The target was a DUF4015 domain-containing protein from a marine sediment metagenome.

Target sequence: MNSPDWYSPDSIDYSSSQIIWLMPHLQDIKTGFWPPRHSEVGYSGSSKGRVINKEAKFTKPCIVAAELEVKIEKQGLDGILLEYIYSNPQNYYENVQHVANALRVPTDEIFQRMRKTLERMTQ

Starting antibody Fv, numbered sequentially along each chain: VH: EVQLVESGGGLVQPGGSLRLSCAASGFTLSDYAMHWVRQAPGKGLEWVAYIRLKGSGTSYADSVKGRFTISADTSKNTAYLQMNSLRAEDTAVYYCARQDDLLFLPFDYWGQGTLVTVSS VL: DIQMTQSPSSLSASVGDRVTITCRASQSNIYTLAWYQQKPGKAPKLLIYSASTLQSGVPSRFSGSRSGTDFTLTISSLQPEDFATYYCQQMNFSSPRWTFGQGTKVEIK

Structure prediction before any mutation:
């Protein structure tokens, strides 16, 4: 089991790795759904389903989502590009190429922009 | 001029322990993922472990889980691999490698390797 | 686990030959692949990332391509310094995230 594949809501301090990990899940965590640990697929259903915990833990995901959205908004276009590029990791290189083509720049420039954007988002 | 220098390899008996070091220069260790990759004599490359200090953790190949521990010391800009309960099949050259994992890039810099021999 | 199968496991070629090495991923959920060159007694050297992008300083005779789960490294005109072992490496978001092919040794004919 690989530890970097999952973060608990209470462990979020918005490091660059955590920001990247959050991006594919942002729409779900906005509704209070936190991704299950990868070994927990049988506990409360699929990653699409949301189960209200009796301990009322859903407000922490919504707070994390709101804080992340503020960080994205502060970056302007670079935040939009970062959210697009990292929203579906299986398409990462395709998304980078699409952005590079749209902006008419080499992919290396997109990599540099994303690294700088992540650094700014961590404060 | 990014550089990685491994050290700490040697001859050890089965069941023994070694600690490998990977001294990094030309970049800040905590900004990257650091990996150990091993290569048995005449064989291919096998990923062993990685560490990402900020907002990440550690991960290990199944073949070494519970026996090996990766760590790092940011004040020395050095990564470590503590190898316990060594077996003959752990005999290999051990490389450390750097990954810009935030950009999903592969291992762009490697050290020269350090040989670990586990033999009676 | 995702397996990377390289073919051939070895080949013999002459200077000036066009050489093609293939990696096949056992699953379609990998998102990218890298190619490394390794000479005896040396560490691997990154040649290609993102399946087709040359690393800085790598000669233009090297190229890479992808078709589905099949990845190809091509050396358009083999040079004396290209006799080495070549490894592919896949990356994906599931475990394992870093898997190497078994290698292809390119030998002088």
């Amino acid at each position: 089991m690989n530890s970097p594949d999952w973060y608990s809501p209470d462990s979020i301090d918005y490091s660059s790795s955590q920001i990247i990990w959050l991006m594919p899940h942002l729409q779900d965590i906005k509704t209070g759904f936190w991704p299950p640990r990868h070994s927990e697929v049988g506990y409360s259903g699929s990653s699409k389903g949301r189960v209200i915990n009796k301990e009322a833990k859903f407000t922490k995901p919504c707070i994390v989502a709101a804080e992340l959205e503020v960080k994205i908004e502060k970056q302007g276009l670079d935040g939009i590009l970062l959210e697009y590029i990292y929203s579906n990791p299986q398409n990462y290189y395709e998304n980078v190429q699409h952005v590079a083509n749209a902006l008419r720049v080499p992919t290396d420039e997109i990599f540099q922009r994303m690294r700088k954007t992540l650094e700014r988002m961590t404060q | 001029e990014v550089q990685l220098v491994e050290s700490g390899g040697g001859l050890v008996q089965p069941g023994g322990s070694l600690r490998l070091s990977c001294a990094a220069s030309g970049f800040t260790l905590s900004d990257y993922a650091m990996h150990w990759v091993r290569q048995a004599p005449g064989k291919g490359l096998e990923w062993v472990a990685y560490i990402r200090l900020k907002g990440s953790g550690t991960s290990y190949a199944d073949s070494v889980k519970g026996r090996f521990t990766i760590s790092a010391d940011t004040s020395k800009n050095t990564a470590y691999l503590q190898m316990n309960s060594l077996r003959a099949e752990d005999t290999a050259v051990y490389y450390c490698a750097r990954q810009d994992d935030l950009l999903f890039l592969p291992f762009d810099y490697w050290g020269q390797g350090t040989l670990v021999t586990v033999s009676s | 686990d995702i397996q990377m199968t390289q073919s051939p496991s070895s080949l013999s070629a002459s200077v000036g030959d066009r050489v093609t090495i293939t990696c096949r991923a056992s699953q379609s959920n990998i998102y990218t692949l890298a190619w490394y060159q390794q000479k005896p007694g040396k560490a691997p050297k990154l040649l290609i990332y993102s399946a087709s992008t040359l690393q800085s300083g790598v000669p233009s005779r090297f190229s890479g391509s992808r078709s589905g789960t099949d990845f190809t490294l091509t050396i358009s005109s083999l040079q004396p310094e290209d006799f080495a072992t070549y490894y592919c490496q896949q990356m994906n978001f599931s475990s394992p995230r870093w898997t190497f092919g078994q290698g292809t040794k390119v030998e002088i004919k």

Every structure and binding outcome here was computed, and none was measured.

Heavy-chain F104W with light-chain N29T+Y31D appeared detrimental to predicted binding. In the starting design, the first baseline, Phe104 lay against the target's Ile20, Tyr86, Pro89 and Tyr92 and made a backbone hydrogen bond to Tyr93. Tryptophan, perhaps too bulky here, only grazed Tyr93, and the pose shifted. Light-chain position 31 also lost its packing against that tyrosine, while position 29 made no lasting contact in either form.

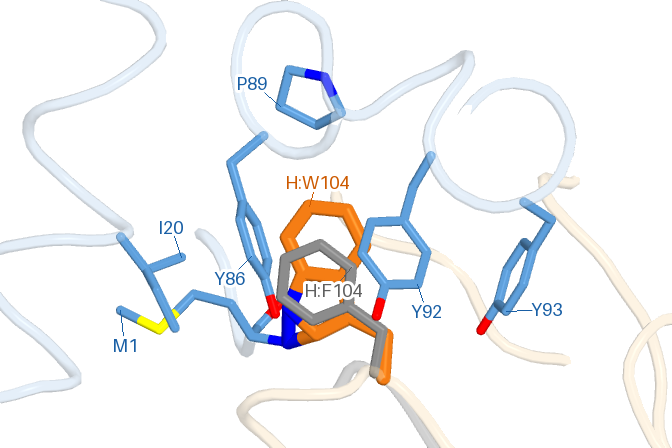
Heavy-chain F104W near target Ile20, Tyr86, Tyr92 and Tyr93, with the old side chain gray, the new one orange and target residues blue. These views use one predicted model apiece and draw its polar contacts as dashes; only those that persist from model to model count as bonds in the text.

The heavy-chain Y32F+Y50I+S56Y mutant was predicted to grip the target far less tightly. In the baseline, Tyr32 rested on target Arg115, Tyr50 had no stable contact, and Ser56 skimmed target Pro4, Tyr7 and Ser17. The mutant could not be placed reliably, so crowding by the larger Tyr56 was only one possible cause.

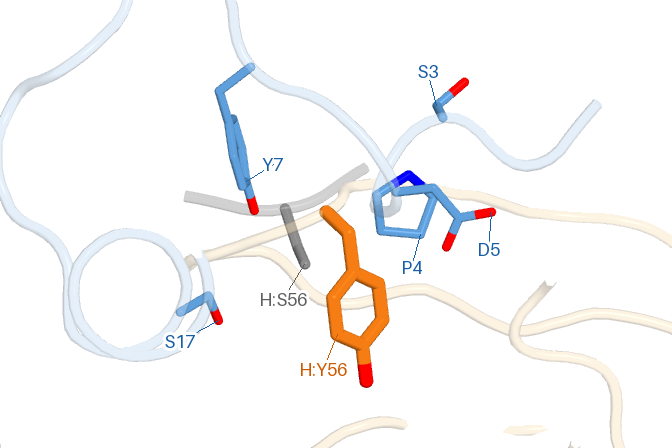
Heavy-chain S56Y laid onto the baseline pose, near target Pro4, Tyr7 and Ser17.

With heavy-chain L105K and light-chain M91L, affinity was expected to hold steady. Lysine leaned on target Phe111 as leucine had, plausibly through the hydrocarbon part of its side chain, and light-chain position 91 stayed unengaged. Neither mutation was kept.

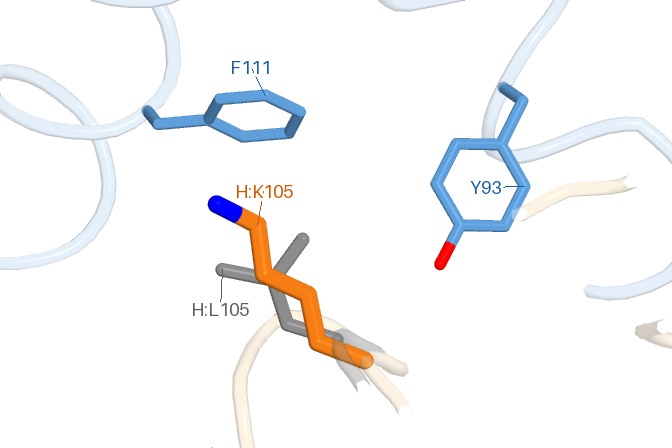
Heavy-chain L105K beside target Tyr93 and Phe111.

Heavy-chain L103I with light-chain R97G fell far short of the baseline in modelled binding. Leu103 had packed against target Phe111 and formed a backbone hydrogen bond to Tyr92, whereas Arg97 had no consistent target partner. Isoleucine branches close to the backbone and may have strained the loop, but no trustworthy pose emerged and either mutation could have been responsible.

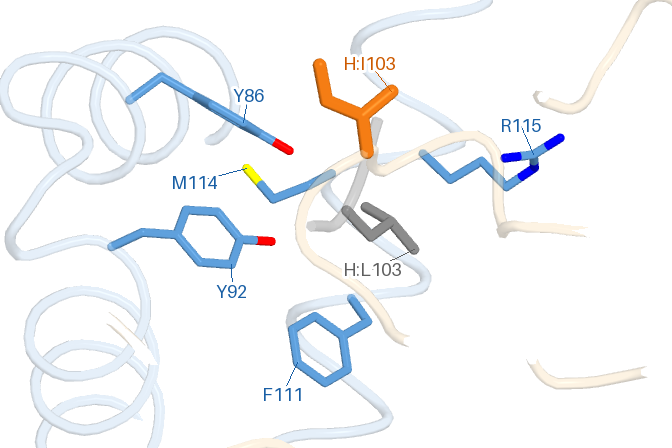
Heavy-chain L103I laid onto the baseline pose, near target Tyr92, Phe111 and Met114.

For heavy-chain L102Q with light-chain Y31V, predicted association was strongly disfavored relative to the baseline. Leu102 had nestled against the target's Ser16, Ser17 and Ile20, with a backbone hydrogen bond to Tyr86, and Tyr31 had met target Tyr93. The mutant's placement was uncertain, though a polar amide would presumably suit the surface of Ile20 less well than leucine.

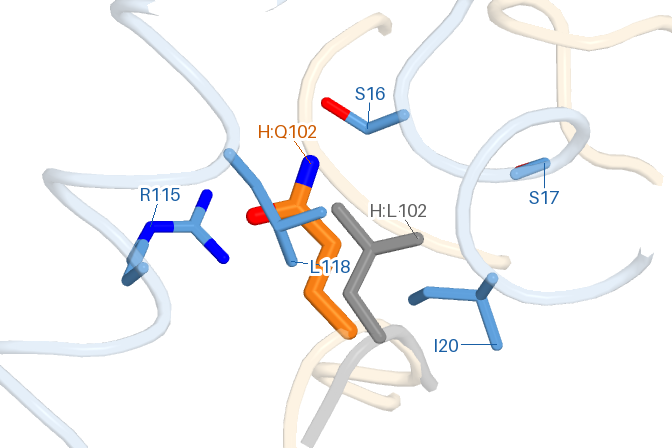
Heavy-chain L102Q laid onto the baseline pose, near target Ser16, Ser17 and Ile20.

Heavy-chain F104Y with light-chain S50F appeared beneficial to predicted binding. Tyr104 kept the packing against target Ile20, Tyr86 and Tyr92 but gave up Pro89 and the backbone bond to Tyr93. Where Ser50 had reached only target Tyr93, Phe50 covered Tyr92 too. Target Tyr93 also gained a hydrogen bond from light-chain Thr53 while losing contact with light-chain Thr32. Broader aromatic packing may explain the gain, although neither mutation was tested alone. This mutant became the baseline.

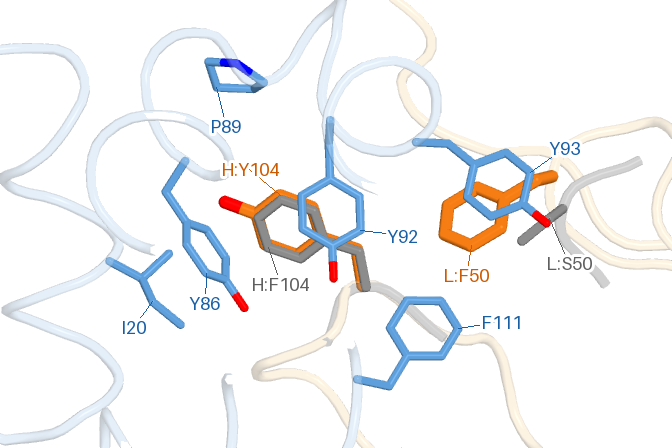
Heavy-chain F104Y and light-chain S50F among target Ile20, Tyr86, Tyr92 and Tyr93.

The form carrying heavy-chain L102A and light-chain Y31F+F50S was predicted to hold the target much less tightly, and it yielded no dependable pose. Alanine was probably too short to replace Leu102 against target Ser16, Ser17, Ile20 and, in this baseline, Leu118. F50S also removed the ring spanning target Tyr92 and Tyr93, while Tyr31 had only brushed target Pro89 and Gln90.

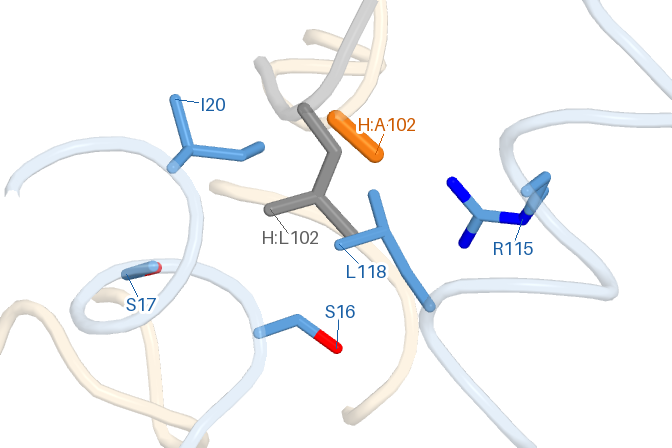
Heavy-chain L102A laid onto the baseline pose, near target Ser17, Ile20 and Leu118.

With heavy-chain S56Q+L103V, affinity was expected to fall. Gln56 lost the hydrogen bond that Ser56 now made to target Ser17. Val103 retained the backbone bond to target Tyr92 and the contact with Phe111, and even added Arg115. The missing hydrogen bond was the visible cost, but valine, branched like isoleucine, may also have fitted the loop poorly.

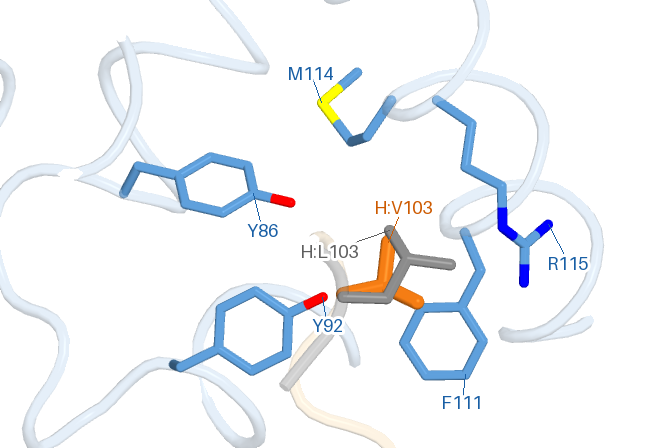
Heavy-chain L103V beside target Tyr92, Phe111 and Arg115.

The heavy-chain S56Q+G57D mutant paralleled the baseline in computed binding and was not kept. The bond to target Ser17 vanished again, as did the backbone bond between heavy-chain Gly55 and target Tyr7, while Asp57 made a new contact with target Pro4. Either that contact offset the losses, or S56Q cost little and valine had caused the previous decline.

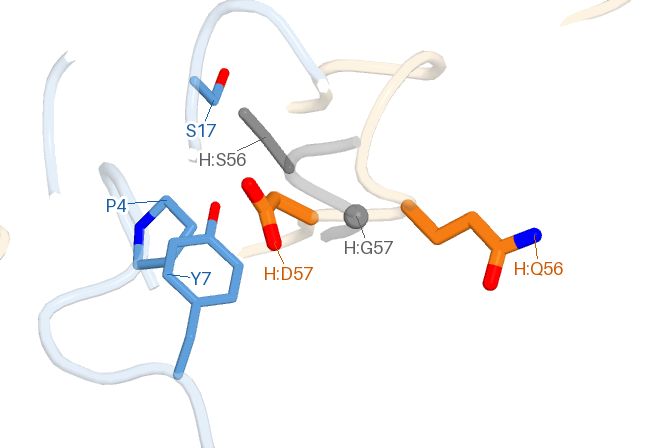
Heavy-chain S56Q+G57D near target Pro4, Tyr7 and Ser17.

For heavy-chain Y32F with light-chain I30L+R97G, modelled association was heavily disfavored. Gly97 lost the packing that Arg97 made against target Pro4 in this baseline, and position 30 remained uninvolved. Yet Phe32 sat more fully on target Arg115, light-chain Tyr49 and Phe50 reached target Phe111, and Tyr49 hydrogen-bonded to target Asp108. The contacts did not account for so large a drop.

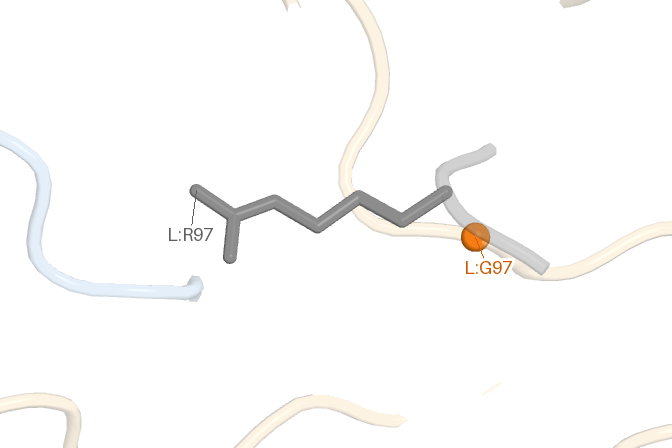
Light-chain R97G, with the baseline binder laid onto the new pose and no target residue near enough to draw.

Heavy-chain Y104F with light-chain F50S+M91L appeared detrimental to predicted binding. Phe104 recovered its original contacts, but Ser50 no longer reached target Tyr92, light-chain Thr53 lost its bond to target Tyr93, and light-chain Phe93 left target Pro89. Leu91 only grazed target Tyr93. Since M91L had been tolerated earlier, undoing the two adopted mutations was the likelier cause.

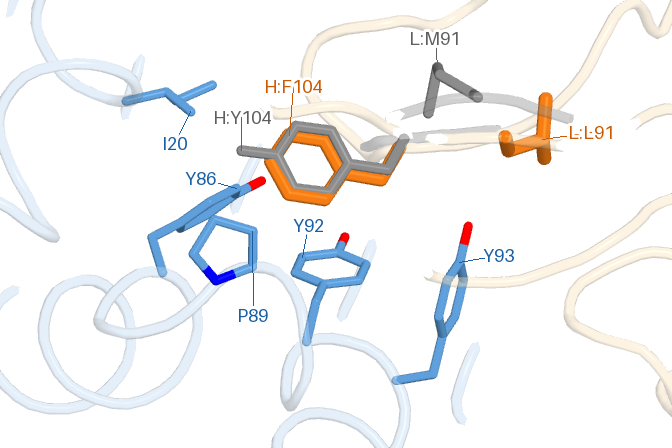
Heavy-chain Y104F and light-chain M91L near target Tyr86, Pro89, Tyr92 and Tyr93.

The mutant with heavy-chain Y32F+S59L and light-chain R97G was predicted to grip far less tightly. Phe32 again settled on target Arg115, position 59 traded a faint touch on target Asn2 for one on Ser3, and Gly97 left target Pro4 and merely brushed Asn2. New packing by light-chain Phe50 and Trp98 did not compensate. Both Y32F and R97G had now recurred in large declines, possibly through effects on loop shape, but neither had been isolated.

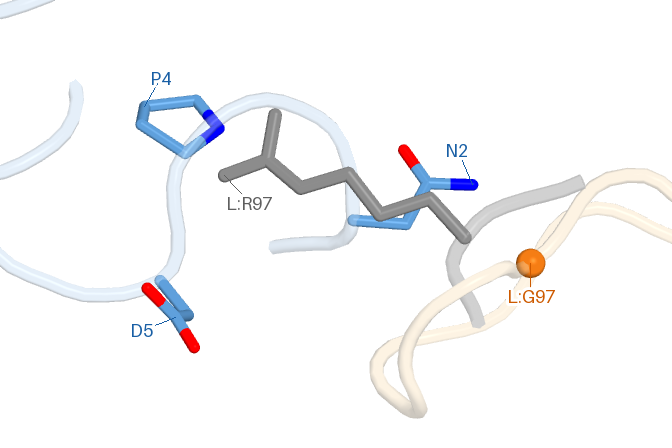
Light-chain R97G near target Asn2, Pro4 and Asp5.

With heavy-chain G55S+G57D+L103M, affinity was expected to rise. Ser55 exchanged glycine's backbone bond to target Tyr7 for a hydrogen bond to Ser17, while Asp57 bonded to target Tyr7 and packed against both it and Pro4. Met103 preserved leucine's contacts with target Tyr92 and Phe111 and extended to Met114 and Arg115, suggesting that a long, unbranched side chain suited that helix. Credit could not be divided among the mutations, and all three entered the baseline.

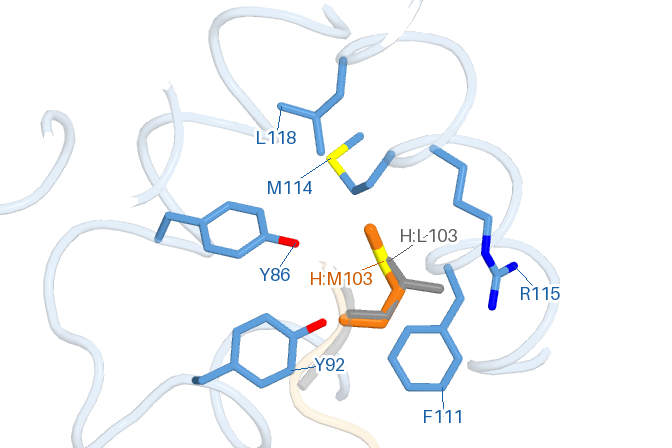
Heavy-chain L103M beside target Tyr92, Phe111, Met114 and Arg115.

Heavy-chain M103L+Y104L with light-chain F93P greatly underperformed the new baseline in computed binding. Leu103 withdrew from target Met114 and Arg115, and Leu104 kept target Tyr92 but lost Ile20 and Tyr86, probably lacking the ring's reach. Pro93 scarcely met target Pro89, where Phe93 had packed, although light-chain Tyr31 picked up that contact.

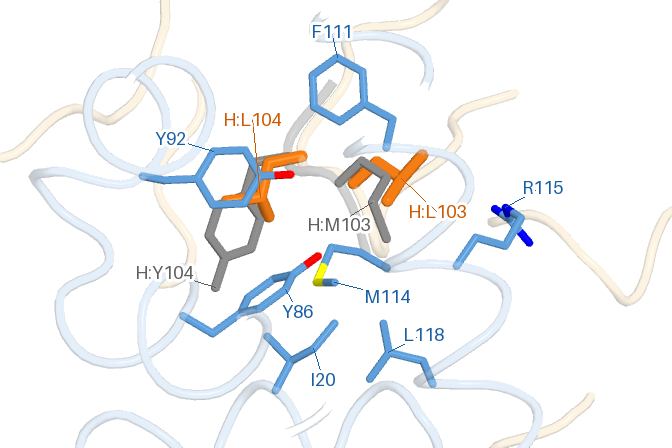
Heavy-chain M103L+Y104L among target Ile20, Tyr86, Tyr92 and Met114.

For light-chain F50I+R97S, predicted association was strongly disfavored, and the binder's position could not be resolved. Isoleucine removed the ring that had covered target Tyr92 and Tyr93. Arg97 had no persistent target contact in this baseline, so any harm from replacing it may have been indirect.

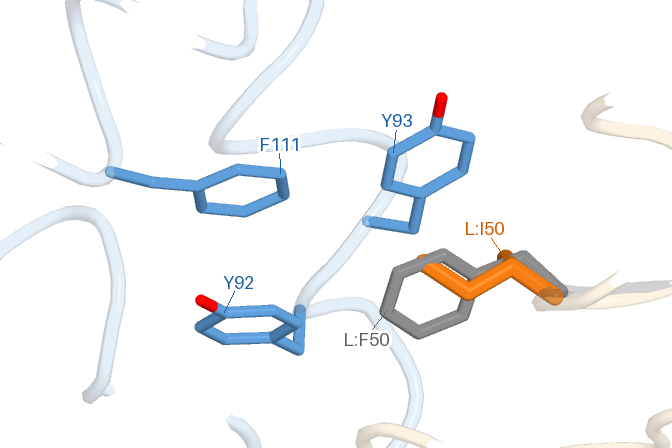
Light-chain F50I laid onto the baseline pose, near target Tyr92, Tyr93 and Phe111.

The best design carried heavy-chain G55S+G57D+L103M+F104Y and light-chain S50F. It was predicted to bind far better than the start, with a confidently modelled interface.

Final sequence: VH: EVQLVESGGGLVQPGGSLRLSCAASGFTLSDYAMHWVRQAPGKGLEWVAYIRLKSSDTSYADSVKGRFTISADTSKNTAYLQMNSLRAEDTAVYYCARQDDLMYLPFDYWGQGTLVTVSS VL: DIQMTQSPSSLSASVGDRVTITCRASQSNIYTLAWYQQKPGKAPKLLIYFASTLQSGVPSRFSGSRSGTDFTLTISSLQPEDFATYYCQQMNFSSPRWTFGQGTKVEIK

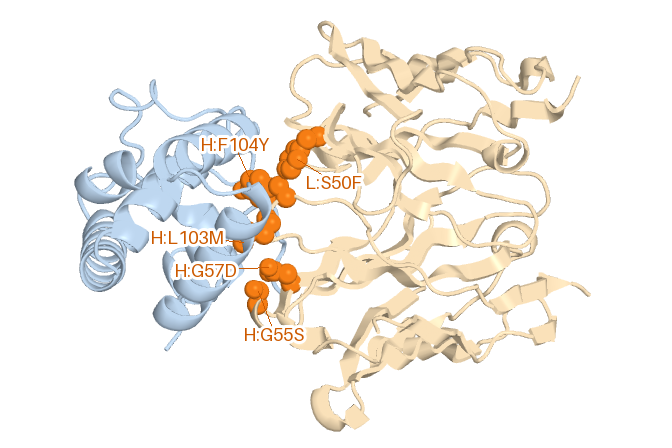
The final complex, with the target pale blue, the binder pale orange and the side chains that differ from the start as orange spheres.

Overall, the predictions favored a largely hydrophobic heavy-chain CDR3: leucine at 102 against target Ile20 and Leu118, methionine at 103 along target Phe111, Met114 and Arg115, and tyrosine at 104 across target Ile20, Tyr86 and Tyr92. Beside these, heavy-chain Asp100 formed a salt bridge with target Arg115, and position 105 accepted leucine or lysine. They also favored light-chain aromatics at 50, over target Tyr92 and Tyr93, and at 93, on target Pro89, along with small polar heavy-chain residues at 55 and 57 to hydrogen-bond with target Ser17 and Tyr7.

Because mutations always came in groups, the cautions were inferences. In the heavy chain, the predictions argued against a short or polar residue at 102, isoleucine or valine at 103, tryptophan or leucine at 104, and phenylalanine at 32. In the light chain, they argued against giving up Phe50 or replacing Arg97, whose loss always accompanied a large decline despite its sparse contact with the target.